# Design review: a helical minibinder for a Uma2-family endonuclease

A tryptophan on one strand of the target lay within reach of both of the starting binder's helices. The target was a Uma2-family endonuclease (restriction endonuclease fold) from Lentzea, possibly a single domain, and the binder was a 70-residue miniprotein. Every structure and binding change described here was computed, and none was seen in an experiment.

Target sequence: MVITTLAGYDAMSEDDCRRHELVDGELVEMPPRTPRHQRALMMLTNQLDEQLPAGLRVVHSFDVLLKDGSWPLMRKPDVVVASIRAFRDEVTRFDAADVALVVEIMSEESEDVDLRIKLREYAAAGIPNYWIIALDGPAAMAAYSLADGWYELAEGGTGTLDVVGPSPMTLNLDELIR

Starting binder: MTKKERLELAIPETPSTYRALVKALKDEYKKLEKEGASDEALEAVRSANDDVNVATYKTLMSLWRQLARA

The tryptophan was the target's Trp150. The binder's second helix ran from there past a charged patch (Asp112, Arg116, Arg120) and a nonpolar surface (Leu115, Ile132, Ala142) to the loops bearing Pro138 and Thr158. Below, residues numbered above 100 are the target's, and all others are the binder's. Each candidate was built on the template, the best design at that point, and compared with it.

## The Trp150 strand and the Pro138 loop

Candidate 1 combined E8R, N49Y and A68Y. Glu8 had no steady target contact, while on the second helix Asn49 lay against Trp150 and Ala68 against Pro138 and Thr158. When these substitutions were modeled, the complex was stabilized, and all three entered the template. Tyr49 stayed on Trp150 and hydrogen-bonded to the Tyr151 backbone. Tyr68 kept the alanine's neighbors and reached Asp174 with a hydrogen bond. Arg8 remained clear of the target, so the gain probably came from one or both tyrosines, which pair a broad ring with a polar tip.

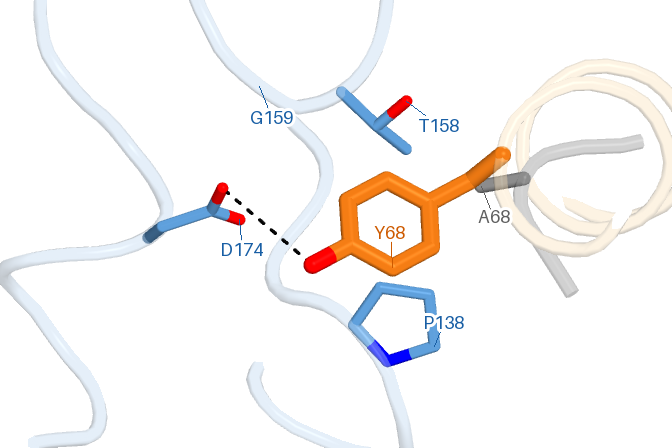
A68Y beside Pro138, Thr158 and Asp174, with the old side chain in gray, the new one in orange and target residues in blue. The close-ups each come from a single predicted structure, whose polar contacts are dashed; a bond that most other predictions lack is treated as absent in the text.

Candidate 2 altered the first helix with E13I, Y18F and V22M. Glu13 was free of the target, Tyr18 rested on Leu153 and hydrogen-bonded to its backbone, and Val22 touched Glu152. The predicted effect was weaker binding. None of the new side chains held a steady contact. Phenylalanine lacks the hydroxyl that had probably tethered the ring to this strand, although Met22 may have shared the cost.

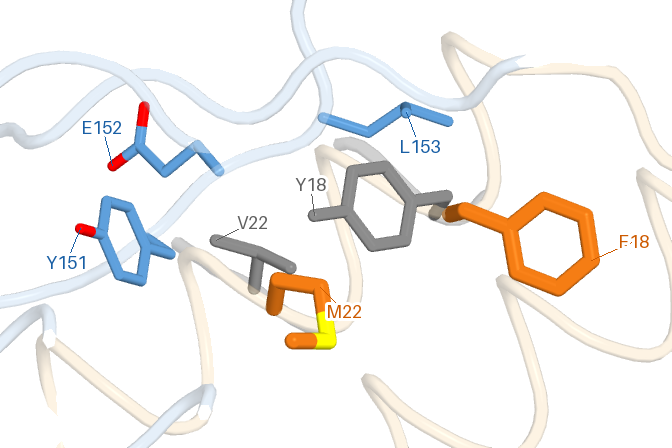
Y18F and V22M beside Tyr151, Glu152 and Leu153.

Candidate 3 carried K30W, E43A and W64F. Lys30 grazed Asp148, Glu43 formed a salt bridge with Arg120, and Trp64 covered Gly156 and Gly157. For this set, predicted binding was about steady, and the template stayed. Trp30 only brushed Asp148 and Trp150, and Ala43 lost the bridge. Phe64 covered both glycines plus Ala140 and Thr158. Either ring seemed to suit the flat glycine surface, and the bridge was either dispensable or compensated for.

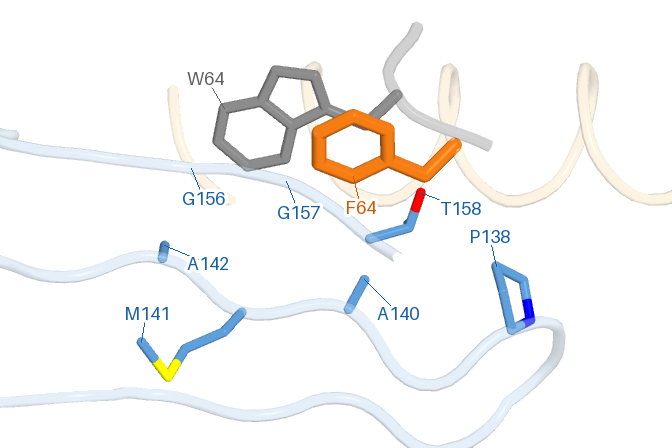
W64F near Ala140, Gly156, Gly157 and Thr158.

## Around Tyr151 and Arg120

Candidate 4 brought together E13Y, Y49V and T56W. Glu13 had no partner, Tyr49 engaged Trp150 and the Tyr151 backbone, and Thr56 just reached Leu153. In the model, the complex was strongly destabilized. Val49 still met Trp150 but lost the hydrogen bond, Trp56 leaned on Leu153, and Tyr13 found no partner. A short, branched valine probably replaced the ring poorly, though the added bulk at position 56 could also have hurt.

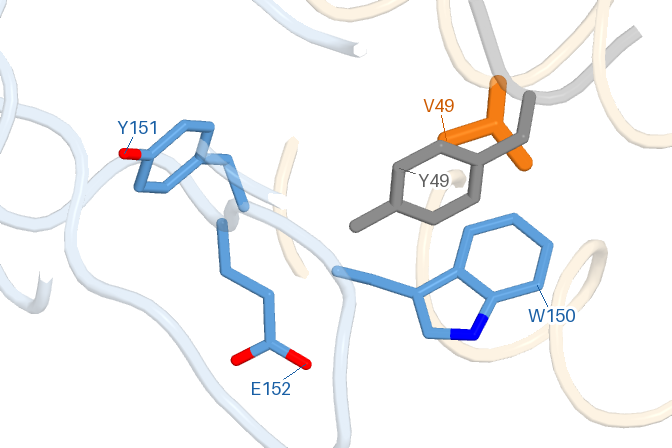
Y49V beside Trp150, Tyr151 and Glu152.

Candidate 5 introduced E13P, E43K and N53L. Glu13 was outside the interface, Glu43 paired with Arg120, and Asn53 sat against Tyr144 while hydrogen-bonding to the Tyr151 backbone. Binding was expected to weaken. Leu53 touched Leu119 instead, and neither Lys43 nor Pro13 engaged the target. Leucine cannot satisfy a backbone polar group, which may explain the loss, as may a positive charge placed near Arg120 or a proline in the first helix.

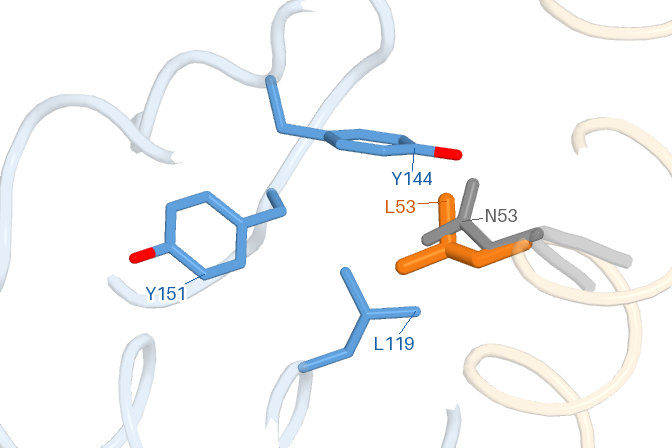
N53L among Leu119, Tyr144 and Tyr151.

Candidate 6 contained Y18T, E43Q and R46Y. Tyr18 held Leu153, Glu43 bridged to Arg120, and Arg46 lay against Arg120 and Trp150. Computed binding was lower. Tyr46 kept both neighbors and Gln43 hydrogen-bonded to Arg120, but Thr18 lost the target, and the binder's Asp50 no longer nestled against Arg116 and Arg120. Losing the Tyr18 tether was a plausible cause, as in candidate 2.

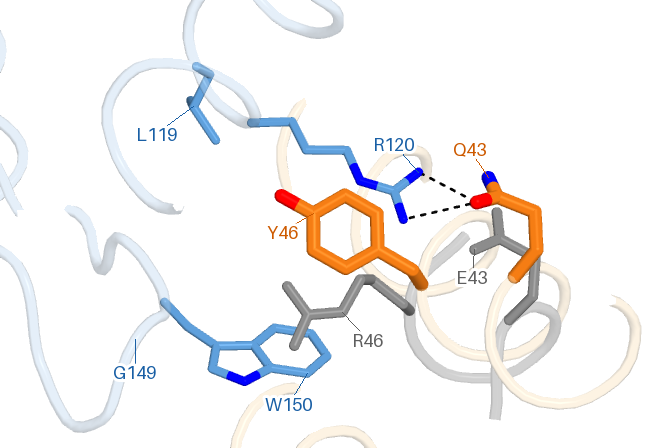
R46Y and E43Q near Arg120 and Trp150.

## The nonpolar surface and its charged neighbors

Candidate 7 made the substitutions Y18W, Y49A and Y57E. The three tyrosines had engaged, respectively, Leu153, the Trp150–Tyr151 pair, and the surface of Leu115, Ile132 and Ala142. When they were replaced, the modeled complex was destabilized. Trp18 made no steady contact, Ala49 retained only Trp150, and Glu57 retained only Leu115. A carboxylate probably suited that greasy surface badly, but with three contacts eroded together, the cost could not be divided.

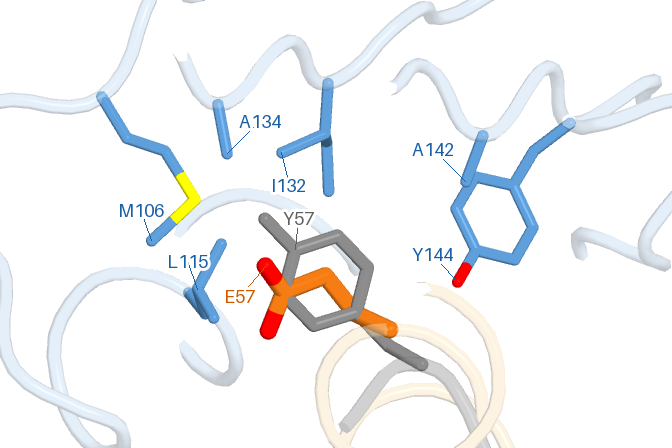
Y57E facing Leu115, Ile132 and Ala142.

Candidate 8 combined Y49W, D50S and R65L. Tyr49 lay on Trp150, and Asp50 sat against Arg116 and Arg120, forming a salt bridge with the latter. Arg65 hydrogen-bonded to the backbones of Ala134, Asp136 and Pro138. The expected effect was much weaker binding. Trp49 kept the Tyr151 hydrogen bond and added contact with Arg120, but Ser50 lost the salt bridge and Leu65 merely touched Pro138. The binder's Asn53 also lost its bond to Tyr151. These polar losses probably outweighed anything the larger ring offered.

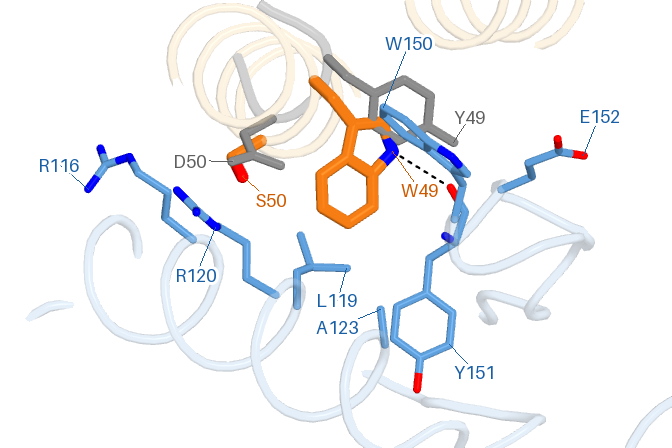
Y49W and D50S near Arg116, Arg120, Trp150 and Tyr151.

Candidate 9 carried T14W, R46V and Y49E. Thr14 was clear of the target, Arg46 spanned Arg120 and Trp150, and Tyr49 had its Trp150 and Tyr151 contacts. For this combination, predicted binding was lower. Trp14 stayed clear, Val46 touched only Arg120, and Glu49 touched Trp150 without the backbone bond. Glutamate was probably a poor stand-in for a ring next to the target's tryptophan.

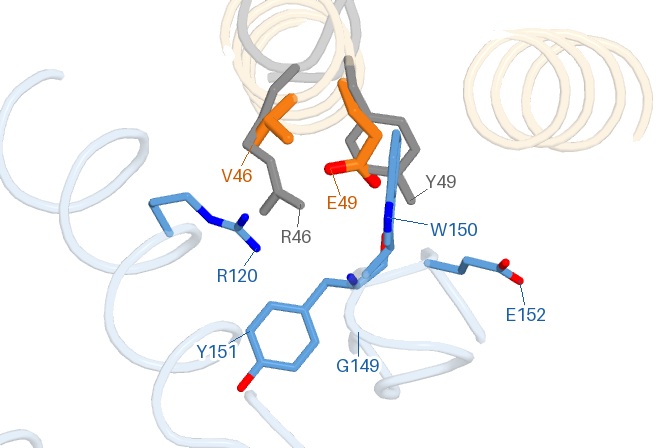
Y49E and R46V near Arg120, Trp150 and Tyr151.

## From Ile132 to Asp174

Candidate 10 joined D50S, Y57F and Y68F. Asp50 bridged to Arg120, Tyr57 covered the nonpolar surface, and Tyr68 lay across Pro138 and Thr158 while bonding to Asp174. Modeling indicated a less stable complex. Ser50 lost the bridge, Phe57 exchanged Leu115 for Met106, and Phe68 kept only Pro138. The missing charge at 50 and the missing hydroxyl at 68 were the likelier causes, since Phe57 remained well surrounded.

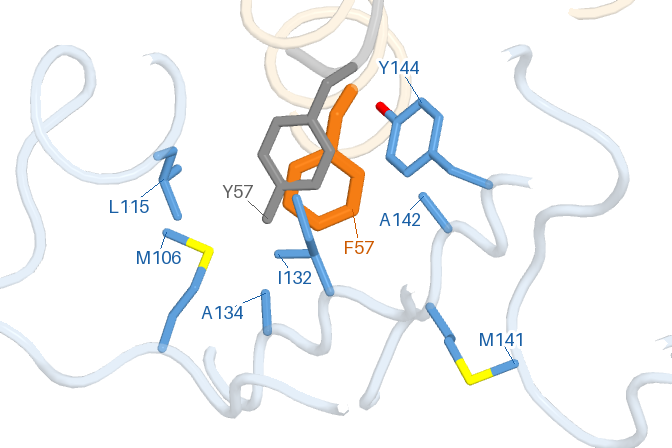
Y57F among Met106, Leu115, Ile132 and Ala142.

Candidate 11 comprised E43D, M61W and Y68F. Glu43 paired with Arg120, Met61 rested along Ala140, Met141 and Ala142, and Tyr68 reached Asp174. Binding was predicted to get weaker. Asp43 preserved the salt bridge, but Trp61 shifted to Ala134 and Asp136, perhaps too bulky for the methionine's place. Phe68 touched Gly137 and Pro138 and again missed Asp174, suggesting that the hydroxyl helped position the ring.

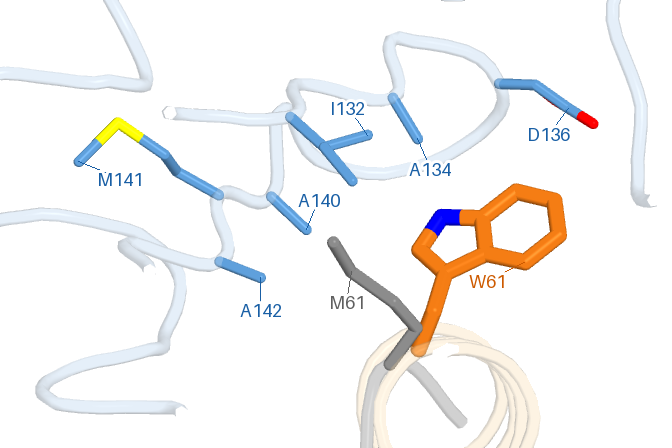
M61W near Ala134, Asp136, Ala140, Met141 and Ala142.

Candidate 12 applied Y49Q, K58E and Y68Q. Tyr49 bonded to the Tyr151 backbone, Lys58 formed a salt bridge with Asp112, and Tyr68 bonded to Asp174. Computed binding was far lower. Gln49 kept both of the tyrosine's contacts, but Glu58 put a negative charge beside Asp112, and Gln68 reached only Gly137 and Pro138. The binder's Tyr18 also let go of Leu153. Charge repulsion and the loss of two rings probably combined to unsettle the pose.

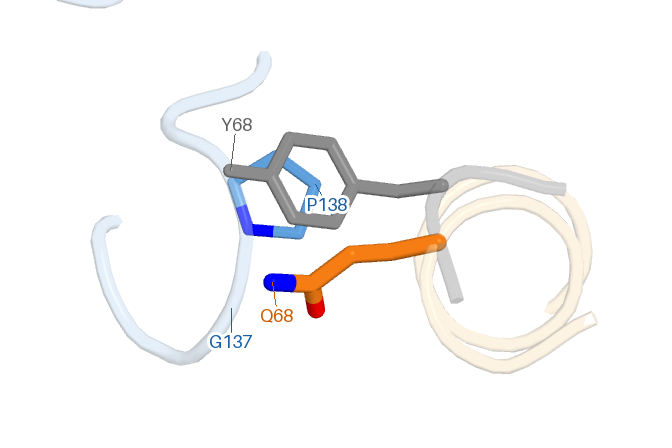
Y68Q beside Gly137 and Pro138, with the old binder laid onto the new pose.

## Between Trp150 and Leu115

Candidate 13 consisted of V22T, R46N and Y57F. Val22 touched Glu152, Arg46 lay against Arg120 and Trp150, and Tyr57 covered Leu115, Ile132 and Ala142. When these were modeled, the complex lost stability. Thr22 made no steady contact, and Asn46 only skimmed the arginine's former neighbors. Phe57 kept all three partners and added Met106, so the thinner packing at 22 and 46 seemed the likelier cause.

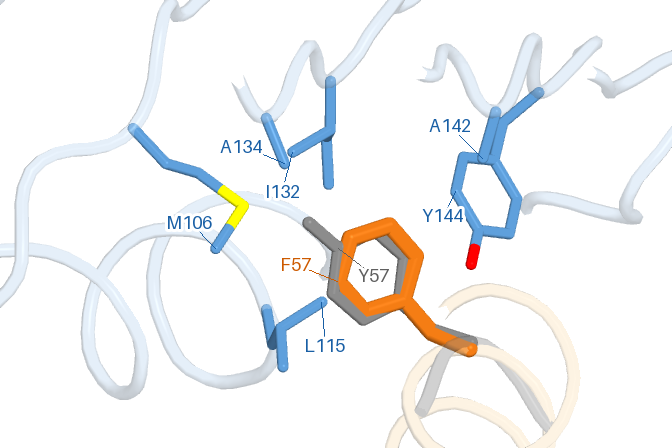
Y57F against Met106, Leu115, Ile132 and Ala142.

Candidate 14 brought R46A, N53Q and R69L to the second helix. Arg46 touched Arg120 and Trp150, Asn53 met Tyr144 and bonded to the Tyr151 backbone, and Arg69 grazed Pro138. The predicted effect was stronger binding, and this candidate became the template. Ala46 touched only Trp150, Gln53 kept the backbone bond but left Tyr144, and Leu69 settled against Pro138. Leucine's nonpolar fit to proline may have helped, as may alanine's preference for helices. Removing a positive charge near Arg120 was not a sufficient explanation, because the candidates with tyrosine, valine or asparagine at 46 had all fared worse.

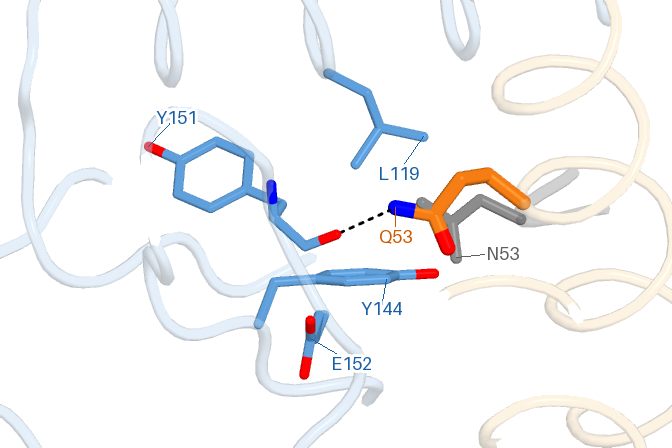
N53Q near Leu119, Tyr144 and Tyr151.

Candidate 15 added L25H, Y57F and R65Q to the new template. Leu25 had no steady target contact, Tyr57 covered the nonpolar surface, and Arg65 bonded to the backbone at Ala134, Asp136 and Pro138. Predicted binding held about steady, and the substitutions were not retained. His25 stayed off the target, Phe57 again added Met106, and Gln65 hydrogen-bonded to Asp136 and the Pro138 backbone. The Lys58–Asp112 salt bridge lapsed. Position 57 apparently needed its ring more than its hydroxyl, and glutamine seemed able to take over the arginine's polar role.

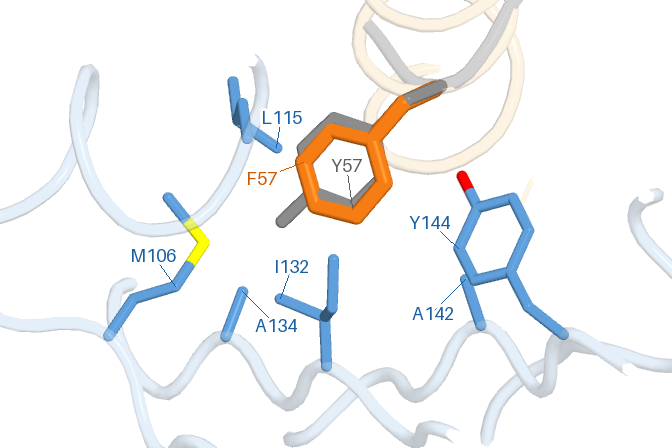
Y57F beside Met106, Leu115, Ile132 and Ala142.

Candidate 16 paired D50E with two reversions, Y49N and Y68A. Asp50 now bridged to both Arg116 and Arg120, while the tyrosines bonded to the Tyr151 backbone and Asp174. In the model, the complex was greatly destabilized. Glu50 kept both salt bridges. Asn49 still touched Trp150, and Ala68 still touched Pro138 and Thr158, but both hydrogen bonds were gone. This pointed to the tyrosines, although a cost from the longer glutamate could not be excluded.

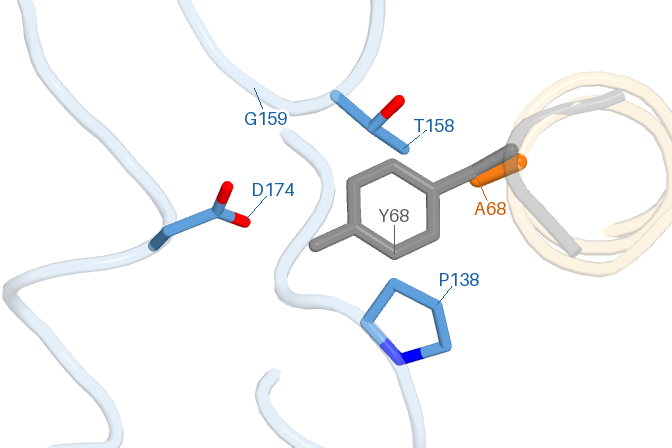
Y68A near Pro138, Thr158 and Asp174.

## The whole interface

The best design was candidate 14, which differed from the start by E8R, R46A, N49Y, N53Q, A68Y and R69L. It was predicted to bind better than the starting design, with a confidently modeled interface.

Final binder: MTKKERLRLAIPETPSTYRALVKALKDEYKKLEKEGASDEALEAVASAYDDVQVATYKTLMSLWRQLYLA

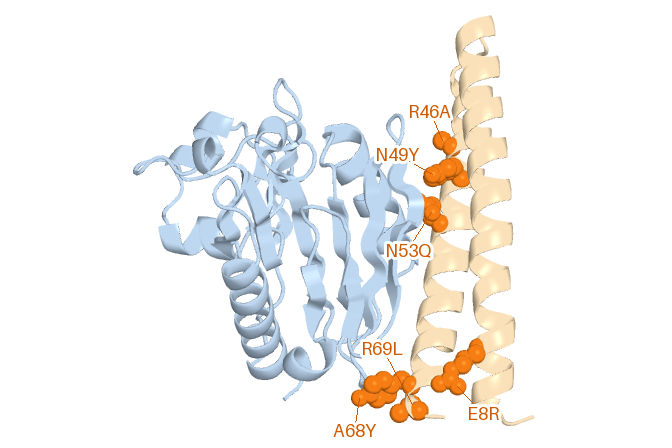
The final complex, with the target in pale blue, the binder in pale orange and side chains that differ from the start as orange spheres.

Because substitutions came in groups, every preference at a single position was an inference. The predictions favored tyrosines at three binder positions: 18 against Leu153, 49 against Trp150 and the Tyr151 backbone, and 68 between Pro138 and Asp174. Each supplied both packing and a hydrogen bond, and every candidate that replaced one fared worse.

Over the target's nonpolar and glycine surfaces, the predictions favored rings at 57 and 64, where phenylalanine also appeared tolerable, and methionine at 61. They favored an amide at 53 for the Tyr151 backbone, and arginine or glutamine at 65 for the Asp136–Pro138 loop. Aspartate at 50 suited Arg116 and Arg120, and lysine at 58 suited Asp112. Alanine at 46 and leucine at 69 accompanied a predicted gain, while the acid at 43 looked optional.

The changes to avoid, on these predictions, were glutamate at 57 or 58, lysine at 43, serine at 50, tryptophan at 61, and leucine in place of the backbone hydrogen bonds at 53 or 65.